Nanobody design against the LprI-like domain

The binder covers a largely helical surface, mixing nonpolar and charged side chains, on the lysozyme inhibitor LprI-like N-terminal domain-containing protein from Pseudomonadaceae.

Target sequence: MVRSIWMSLVLLLSTFAFAEEDPCSLGSAMATSACQGPKWKAAEQELQASYDLQVAHVKEQSPHLLPDLVQAQRTWIRFREQYCSVYARDRVEGSSWTGFWEAECMADEARRRTQSIKHMLEVGY

Starting nanobody: QLQLVESGGGLVQAGGSMRLSCAASRNIFFYTVGWHRQAPGKQRELVAKIDLGGTSYADSVKGRFTISRDNTKNTVYLQMNSLKVEDTAVYYCAAGMQYSENLYWGQGTQVTVSS

The two are predicted to dock like this:
Amino acid sequence: MVRSIWMSLVLLLSTFAFAEEDPCSLGSAMATSACQGPKWKAAEQELQASYDLQVAHVKEQSPHLLPDLVQAQRTWIRFREQYCSVYARDRVEGSSWTGFWEAECMADEARRRTQSIKHMLEVGY
Amino acid sequence: QLQLVESGGGLVQAGGSMRLSCAASRNIFFYTVGWHRQAPGKQRELVAKIDLGGTSYADSVKGRFTISRDNTKNTVYLQMNSLKVEDTAVYYCAAGMQYSENLYWGQGTQVTVSS
């Protein structure tokens, strides 16, 4: 019983140690950004896919609302651009890391928007 | 605000090569960046663009022009090979995000191809 608890705790500690390290923590903004690039791209692609489903839904169910949906997404894109500029510059200005933090923010906002769209589609307009 | 500055234009002989640069004031990873050109008396036309989905080209420049991006310098390039007199134009860099209604434009750089 005590050996089993110890073995489980050691395995959990080992997985926590691996989970705490970001494999993209490479010491320079350039190297870290290159490493994160596929994740940023994936986040944007998932946003595109979820938005396309929402467009298809509105086209089918409520086509007169499509211009309003398109405008709402354009407004969100402007929000993301402006907010992530503030977020990045609040962390650091005049650095290659400024661009990194801006891109991280844009990807995170894309993930949040994707989840919002999927939630709305899931609960059945 | 995104600012774009073009450079690298000038005079070149037909058959020659030239590289244009578009330097951006902030990270352009999430932007679609395009090169447009406007010849005297003509409408501005899209020549090449690059985004996360890849590159595309106008038929008139396919195989001769190559667009590329260096994210470490926030710069987009247009490599122009086998230049023709018909390529003479002011070349503009433009950028926007997908679904954005607003494009940011540079001031343009003149490319003149002499025979």

Binding has not been measured, and every structure and outcome here comes from a predictive model. Residues are numbered sequentially along each chain, without an antibody scheme. Each step changes the current lead, the best design so far, and is compared with it.

1. What does F30Q/L52N/Y104T do to the starting nanobody? Prediction: The combination is computed to be unfavorable. In the current lead, Phe30 rests against target Trp40, Glu44, Ala103, Met106 and Ala107. Binder Leu52 touches target Lys41 and Glu44, and binder Tyr104 hydrogen-bonds to target Glu81. With three polar replacements the model finds no reliable pose, perhaps through lost packing, though no single change can be blamed.

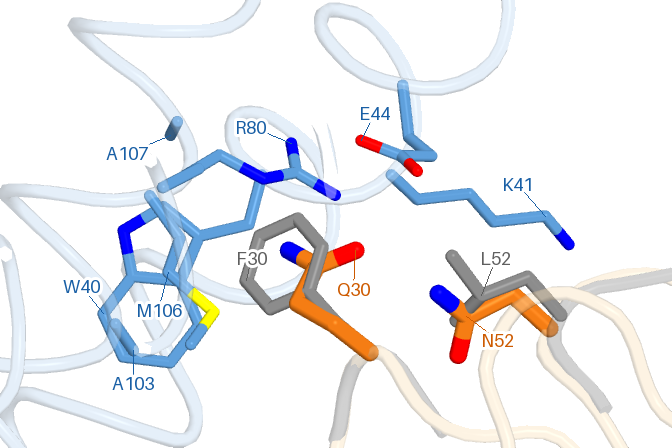
F30Q/L52N overlaid on the earlier pose near target Trp40, Lys41 and Glu44, with old side chains gray, new ones orange and target residues blue. The close-ups each come from a single predicted structure, whose polar contacts are dashed; a bond that most other predictions lack is treated as absent in the text.

2. How does Y104L fare alone? Prediction: The variant is less likely to bind, by the model. Binder Tyr104 both lies against target Glu81 and hydrogen-bonds to it. Leucine has neither ring nor hydroxyl to offer that acidic side chain, which may explain why the binder's placement becomes uncertain.

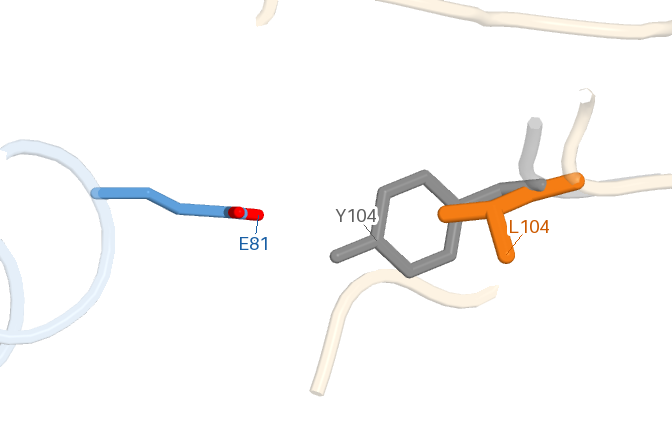
Y104L beside target Glu81.

3. What follows from F29M/Y99H? Prediction: The pair is computed to be unfavorable. Binder Phe29 covers target Gly37, Trp40 and Lys41, while binder Tyr99 meets target Tyr51 and Ile77 and hydrogen-bonds to Gln48. A flexible methionine and a smaller histidine may fit these sites less well, but the new contacts cannot be read with confidence.

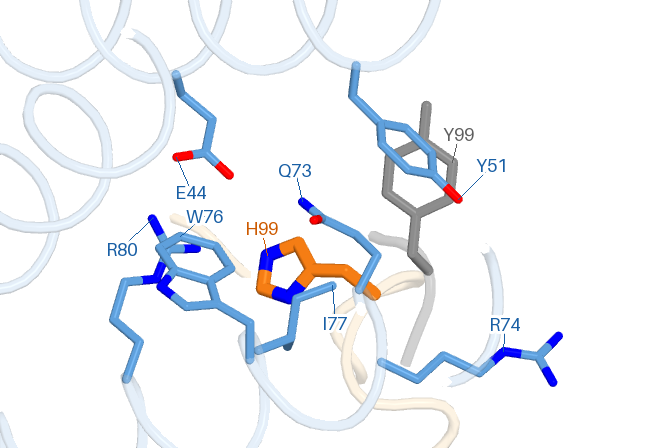
Y99H overlaid on the earlier pose near target Tyr51, Arg74 and Ile77.

4. What about F30V/Y99F/Y104R? Prediction: By the model, binding is less likely. The binder gives up the Phe30 ring beside target Trp40 and the tyrosines that hydrogen-bond to target Gln48 and Glu81. Arginine could in principle pair with that glutamate, but no dependable complex emerges.

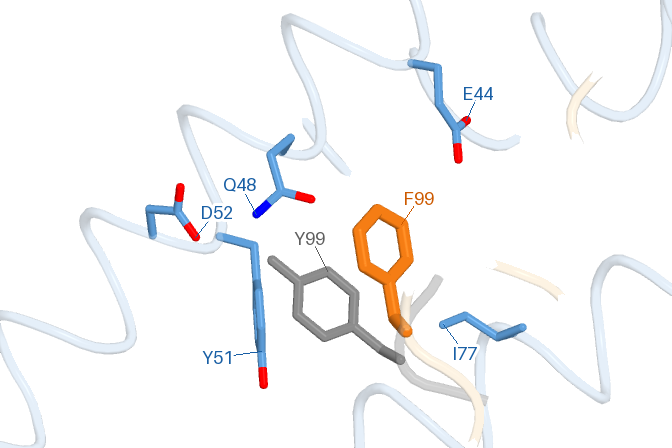
Y99F overlaid on the earlier pose near target Gln48, Tyr51 and Ile77.

5. How does F30T/S100A compare? Prediction: The computed effect is unfavorable. Binder Ser100 only grazes target Ile77, whereas Phe30 spans the patch around target Trp40 and Met106. Replacing that ring with a small polar threonine is the likelier cause of the unresolved pose, although the changes are not separated.

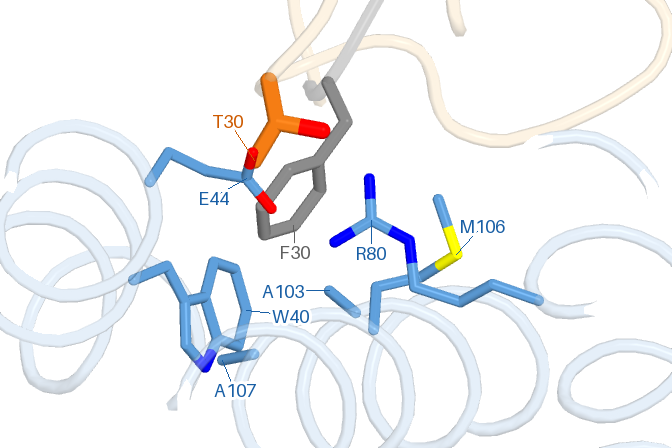
F30T among target Trp40, Ala103 and Met106.

6. What is the effect of F29T? Prediction: This change makes binding less likely in the model. Binder Phe29 lays a broad face over target Gly37, Trp40 and Lys41, and the threonine variant cannot be placed reliably. Glycine leaves room on a helix surface, which a short, branched side chain probably cannot fill.

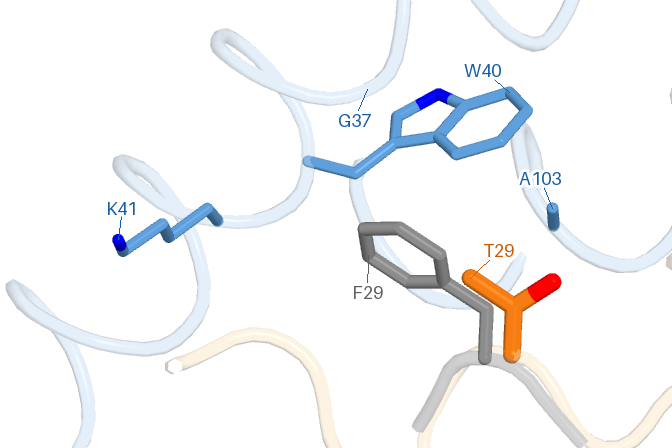
F29T beside target Gly37, Trp40 and Lys41.

7. What happens with N27Y/F30E/Y31H? Prediction: Together they are computed to be unfavorable. In the current lead, Asn27 hydrogen-bonds to the backbone of target Gly99, and Tyr31 to target Glu81. The variant's contacts are uncertain, but replacing Phe30 with glutamate would put a charge on a mostly nonpolar patch near target Glu44, a plausible penalty.

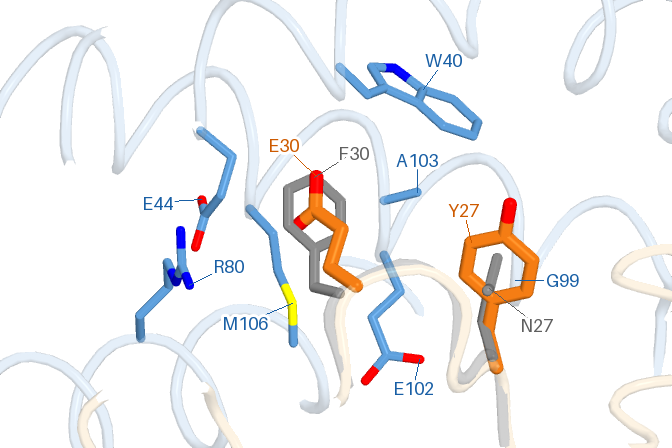
F30E/N27Y overlaid on the earlier pose near target Trp40, Glu44 and Gly99.

8. How does the model respond to R26Y/F29W/Y99W? Prediction: It finds the design less likely to bind. Binder Arg26 forms a salt bridge with target Glu102 and a hydrogen bond to the backbone of Glu81. Tyrosine removes the positive charge, and the tryptophans may crowd their sites, though there is no trustworthy pose to confirm it.

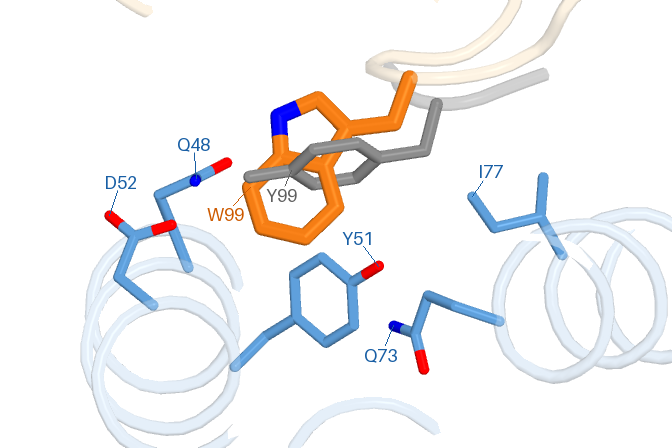
Y99W overlaid on the earlier pose near target Gln48, Tyr51 and Asp52.

9. What does N27S/Y31S/S100P bring? Prediction: The set is computed to be unfavorable, so the starting design remains the current lead. Serines may be too short to reach target Gly99 and Glu81 as binder Asn27 and Tyr31 do, and proline restricts the CDR3 backbone. Either could contribute to the unsettled placement.

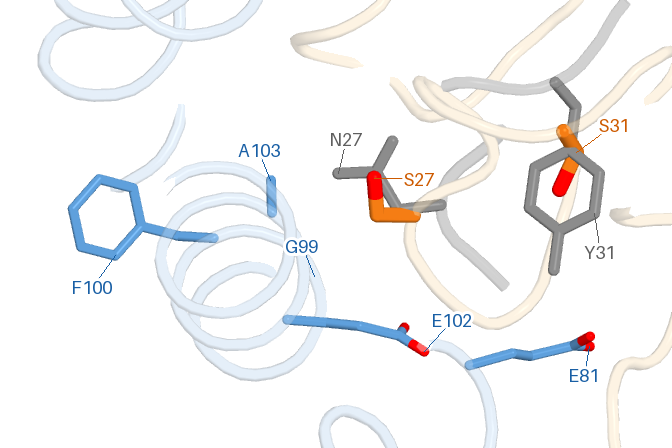
N27S/Y31S near target Glu81 and Gly99.

10. How does M97Q/L103Y fare? Prediction: The pair is computed to be favorable and enters the current lead. Binder Met97 lies against target Ile77, Glu81 and Met106. Glutamine keeps the Ile77 contact and uses its amide for hydrogen bonds to that residue's backbone and to target Arg80. Binder position 103 makes no consistent contact before or after, but neither change can be credited alone.

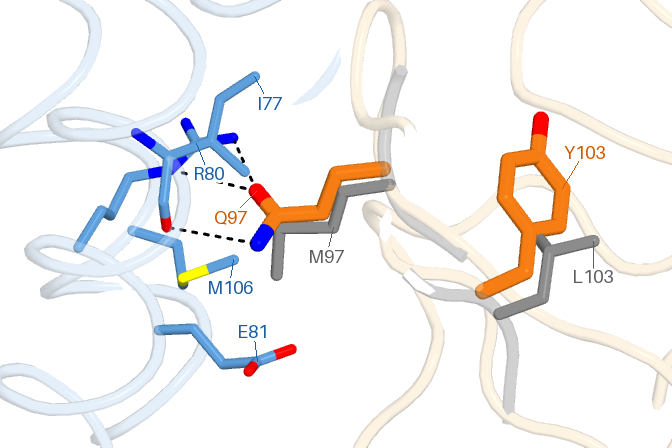
M97Q/L103Y with target Ile77, Arg80 and Glu81.

11. What follows from F30R/S100T? Prediction: Binding is far less likely, by the model. In the current lead, Phe30 still covers the patch around target Trp40, and Ser100 now sits against target Ile77. The variant has no convincing pose, possibly because burying arginine's charge on that patch is costly, though threonine may also contribute.

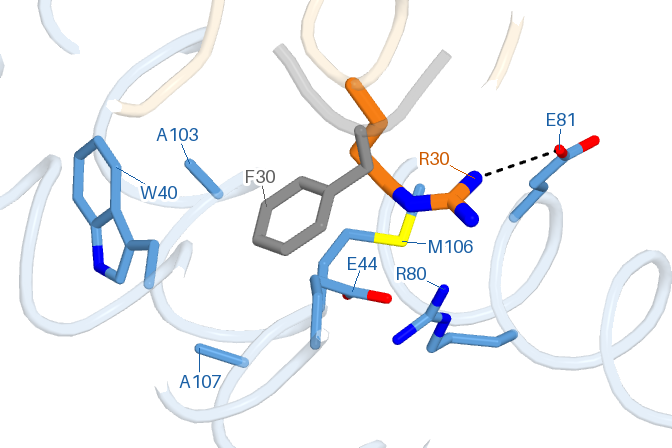
F30R among target Trp40, Glu44 and Met106.

12. What about N27K/Y99I? Prediction: These changes are computed to be strongly unfavorable. Binder Asn27 hydrogen-bonds to the backbone of target Gly99, and Tyr99 now touches target Tyr51 and hydrogen-bonds to Asp52. The longer lysine may miss the first bond and isoleucine's side chain cannot make the second, but the new arrangement is unresolved.

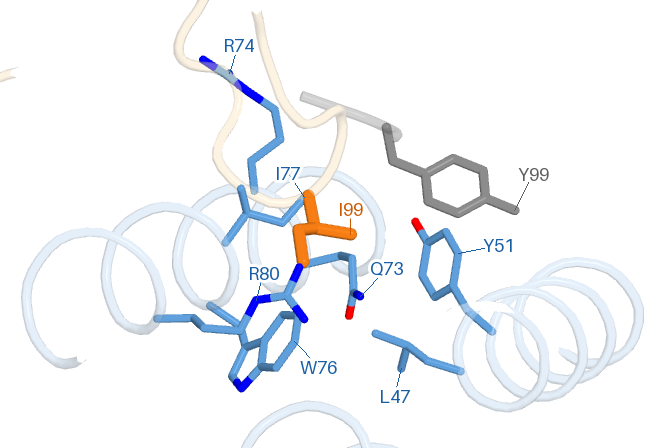
Y99I overlaid on the earlier pose near target Tyr51, Gln73 and Ile77.

13. What is the effect of E101R? Prediction: The model makes this variant less likely to bind. Binder Glu101 forms a salt bridge with target Arg74. The new arginine still touches that residue but brings two positive charges together, so repulsion probably replaces attraction.

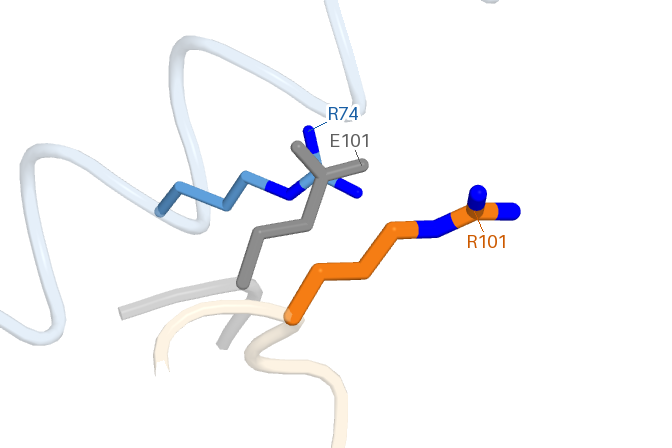
E101R beside target Arg74.

14. How does E101D compare? Prediction: It is computed to be favorable and joins M97Q/L103Y in the current lead. Where binder Glu101 pairs only with target Arg74, Asp101 forms salt bridges with both Arg74 and Arg78. The shorter acid appears to place its charge where both arginines can reach it.

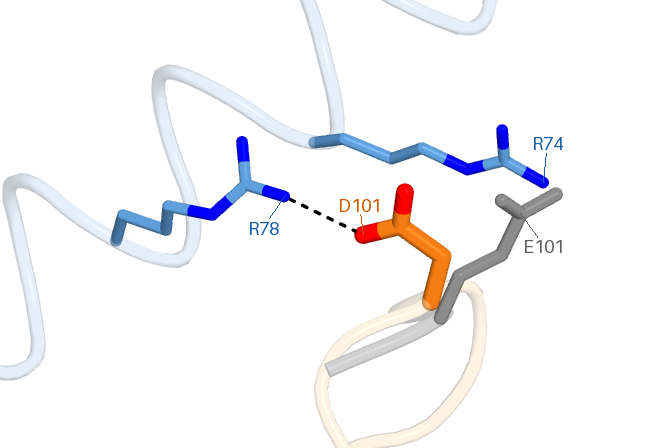
E101D with target Arg74 and Arg78.

15. What happens with R26V/F29S/Y99W? Prediction: The design is much less likely to bind, by the model. Valine cannot keep binder Arg26's salt bridge to target Glu102, serine lacks Phe29's reach across target Gly37 and Trp40, and tryptophan reshapes the side chain facing target Tyr51 and Asp52. The pose is uncertain, and the three effects cannot be separated.

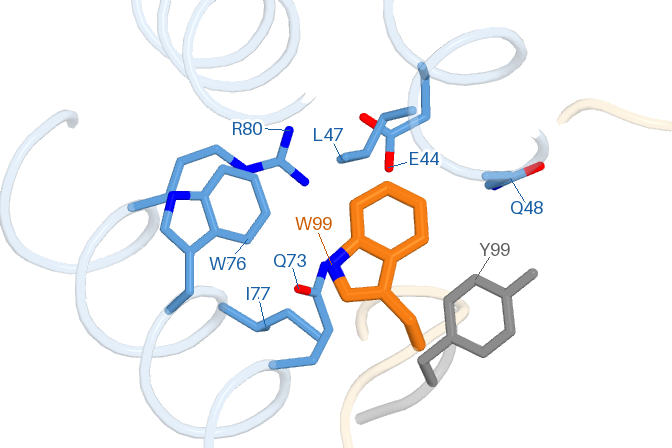
Y99W overlaid on the earlier pose near target Gln48, Trp76 and Ile77.

16. What does Q97M/Y99P/D101E do? Prediction: The combination is computed to be favorable and becomes the current lead. Binder Met97 trades glutamine's hydrogen bond to target Arg80 for renewed contact with Glu81 and Met106. Binder Pro99 gives up target Gln48 and Asp52, keeps Tyr51, reaches Val70 and Gln73, and hydrogen-bonds through its backbone to Arg74. Binder Glu101 holds neither of the aspartate's salt bridges. Elsewhere in the binder, Ser100 now hydrogen-bonds to target Arg78, Tyr103 leans on that arginine, and Tyr31 settles against target Glu81, while Arg26 and Asn27 lose some packing. Proline may reshape CDR3, but its effect is not isolated.

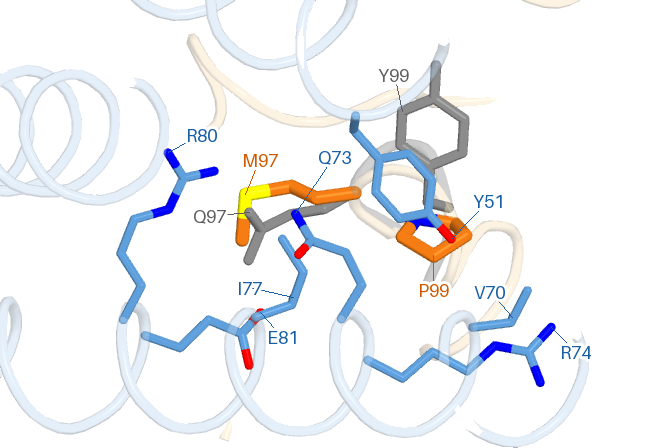
Y99P/Q97M near target Tyr51, Val70, Gln73 and Ile77.

The best design overall comes from step 16: QLQLVESGGGLVQAGGSMRLSCAASRNIFFYTVGWHRQAPGKQRELVAKIDLGGTSYADSVKGRFTISRDNTKNTVYLQMNSLKVEDTAVYYCAAGMQPSENYYWGQGTQVTVSS

With positions 97 and 101 restored, it differs from the start only by Y99P/L103Y. It is far more likely to bind than the start, by the model, and its interface is predicted with confidence.

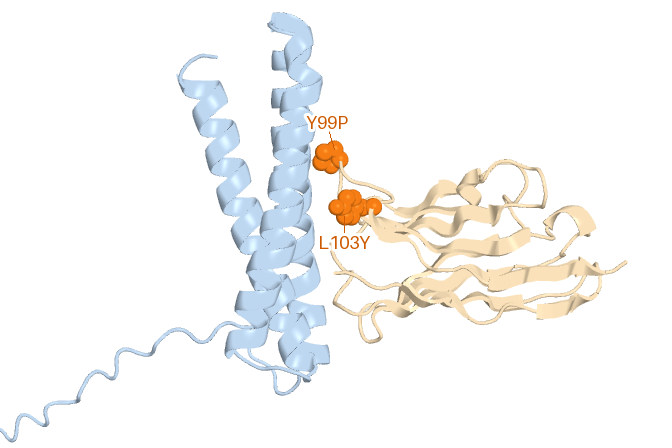
The whole final complex, with the target pale blue, the binder pale orange and the Y99P/L103Y side chains as orange spheres.

What does this target want from a binder? In CDR1, the predictions favor phenylalanines at 29 and 30, covering the target surface around Gly37, Trp40 and Met106. Every design replacing either fares worse, although only Phe29 is changed alone. They also favor keeping binder Tyr31 and Tyr104 as hydrogen-bond partners for target Glu81, with direct evidence only for Tyr104. Binder Arg26, Asn27 and Leu52 persist opposite target Glu102, Gly99 and Lys41, respectively.

In CDR3, the favored combination has Met97 against target Ile77, Pro99 against target Tyr51 and Val70, and Ser100 and Tyr103 at target Arg78. Where binder position 101 faces the target's arginines, aspartate is preferred, though the best design does without those salt bridges. The predictions argue against a positive charge there, against small or charged replacements for the CDR1 phenylalanines, and against removing the tyrosines that meet target Glu81.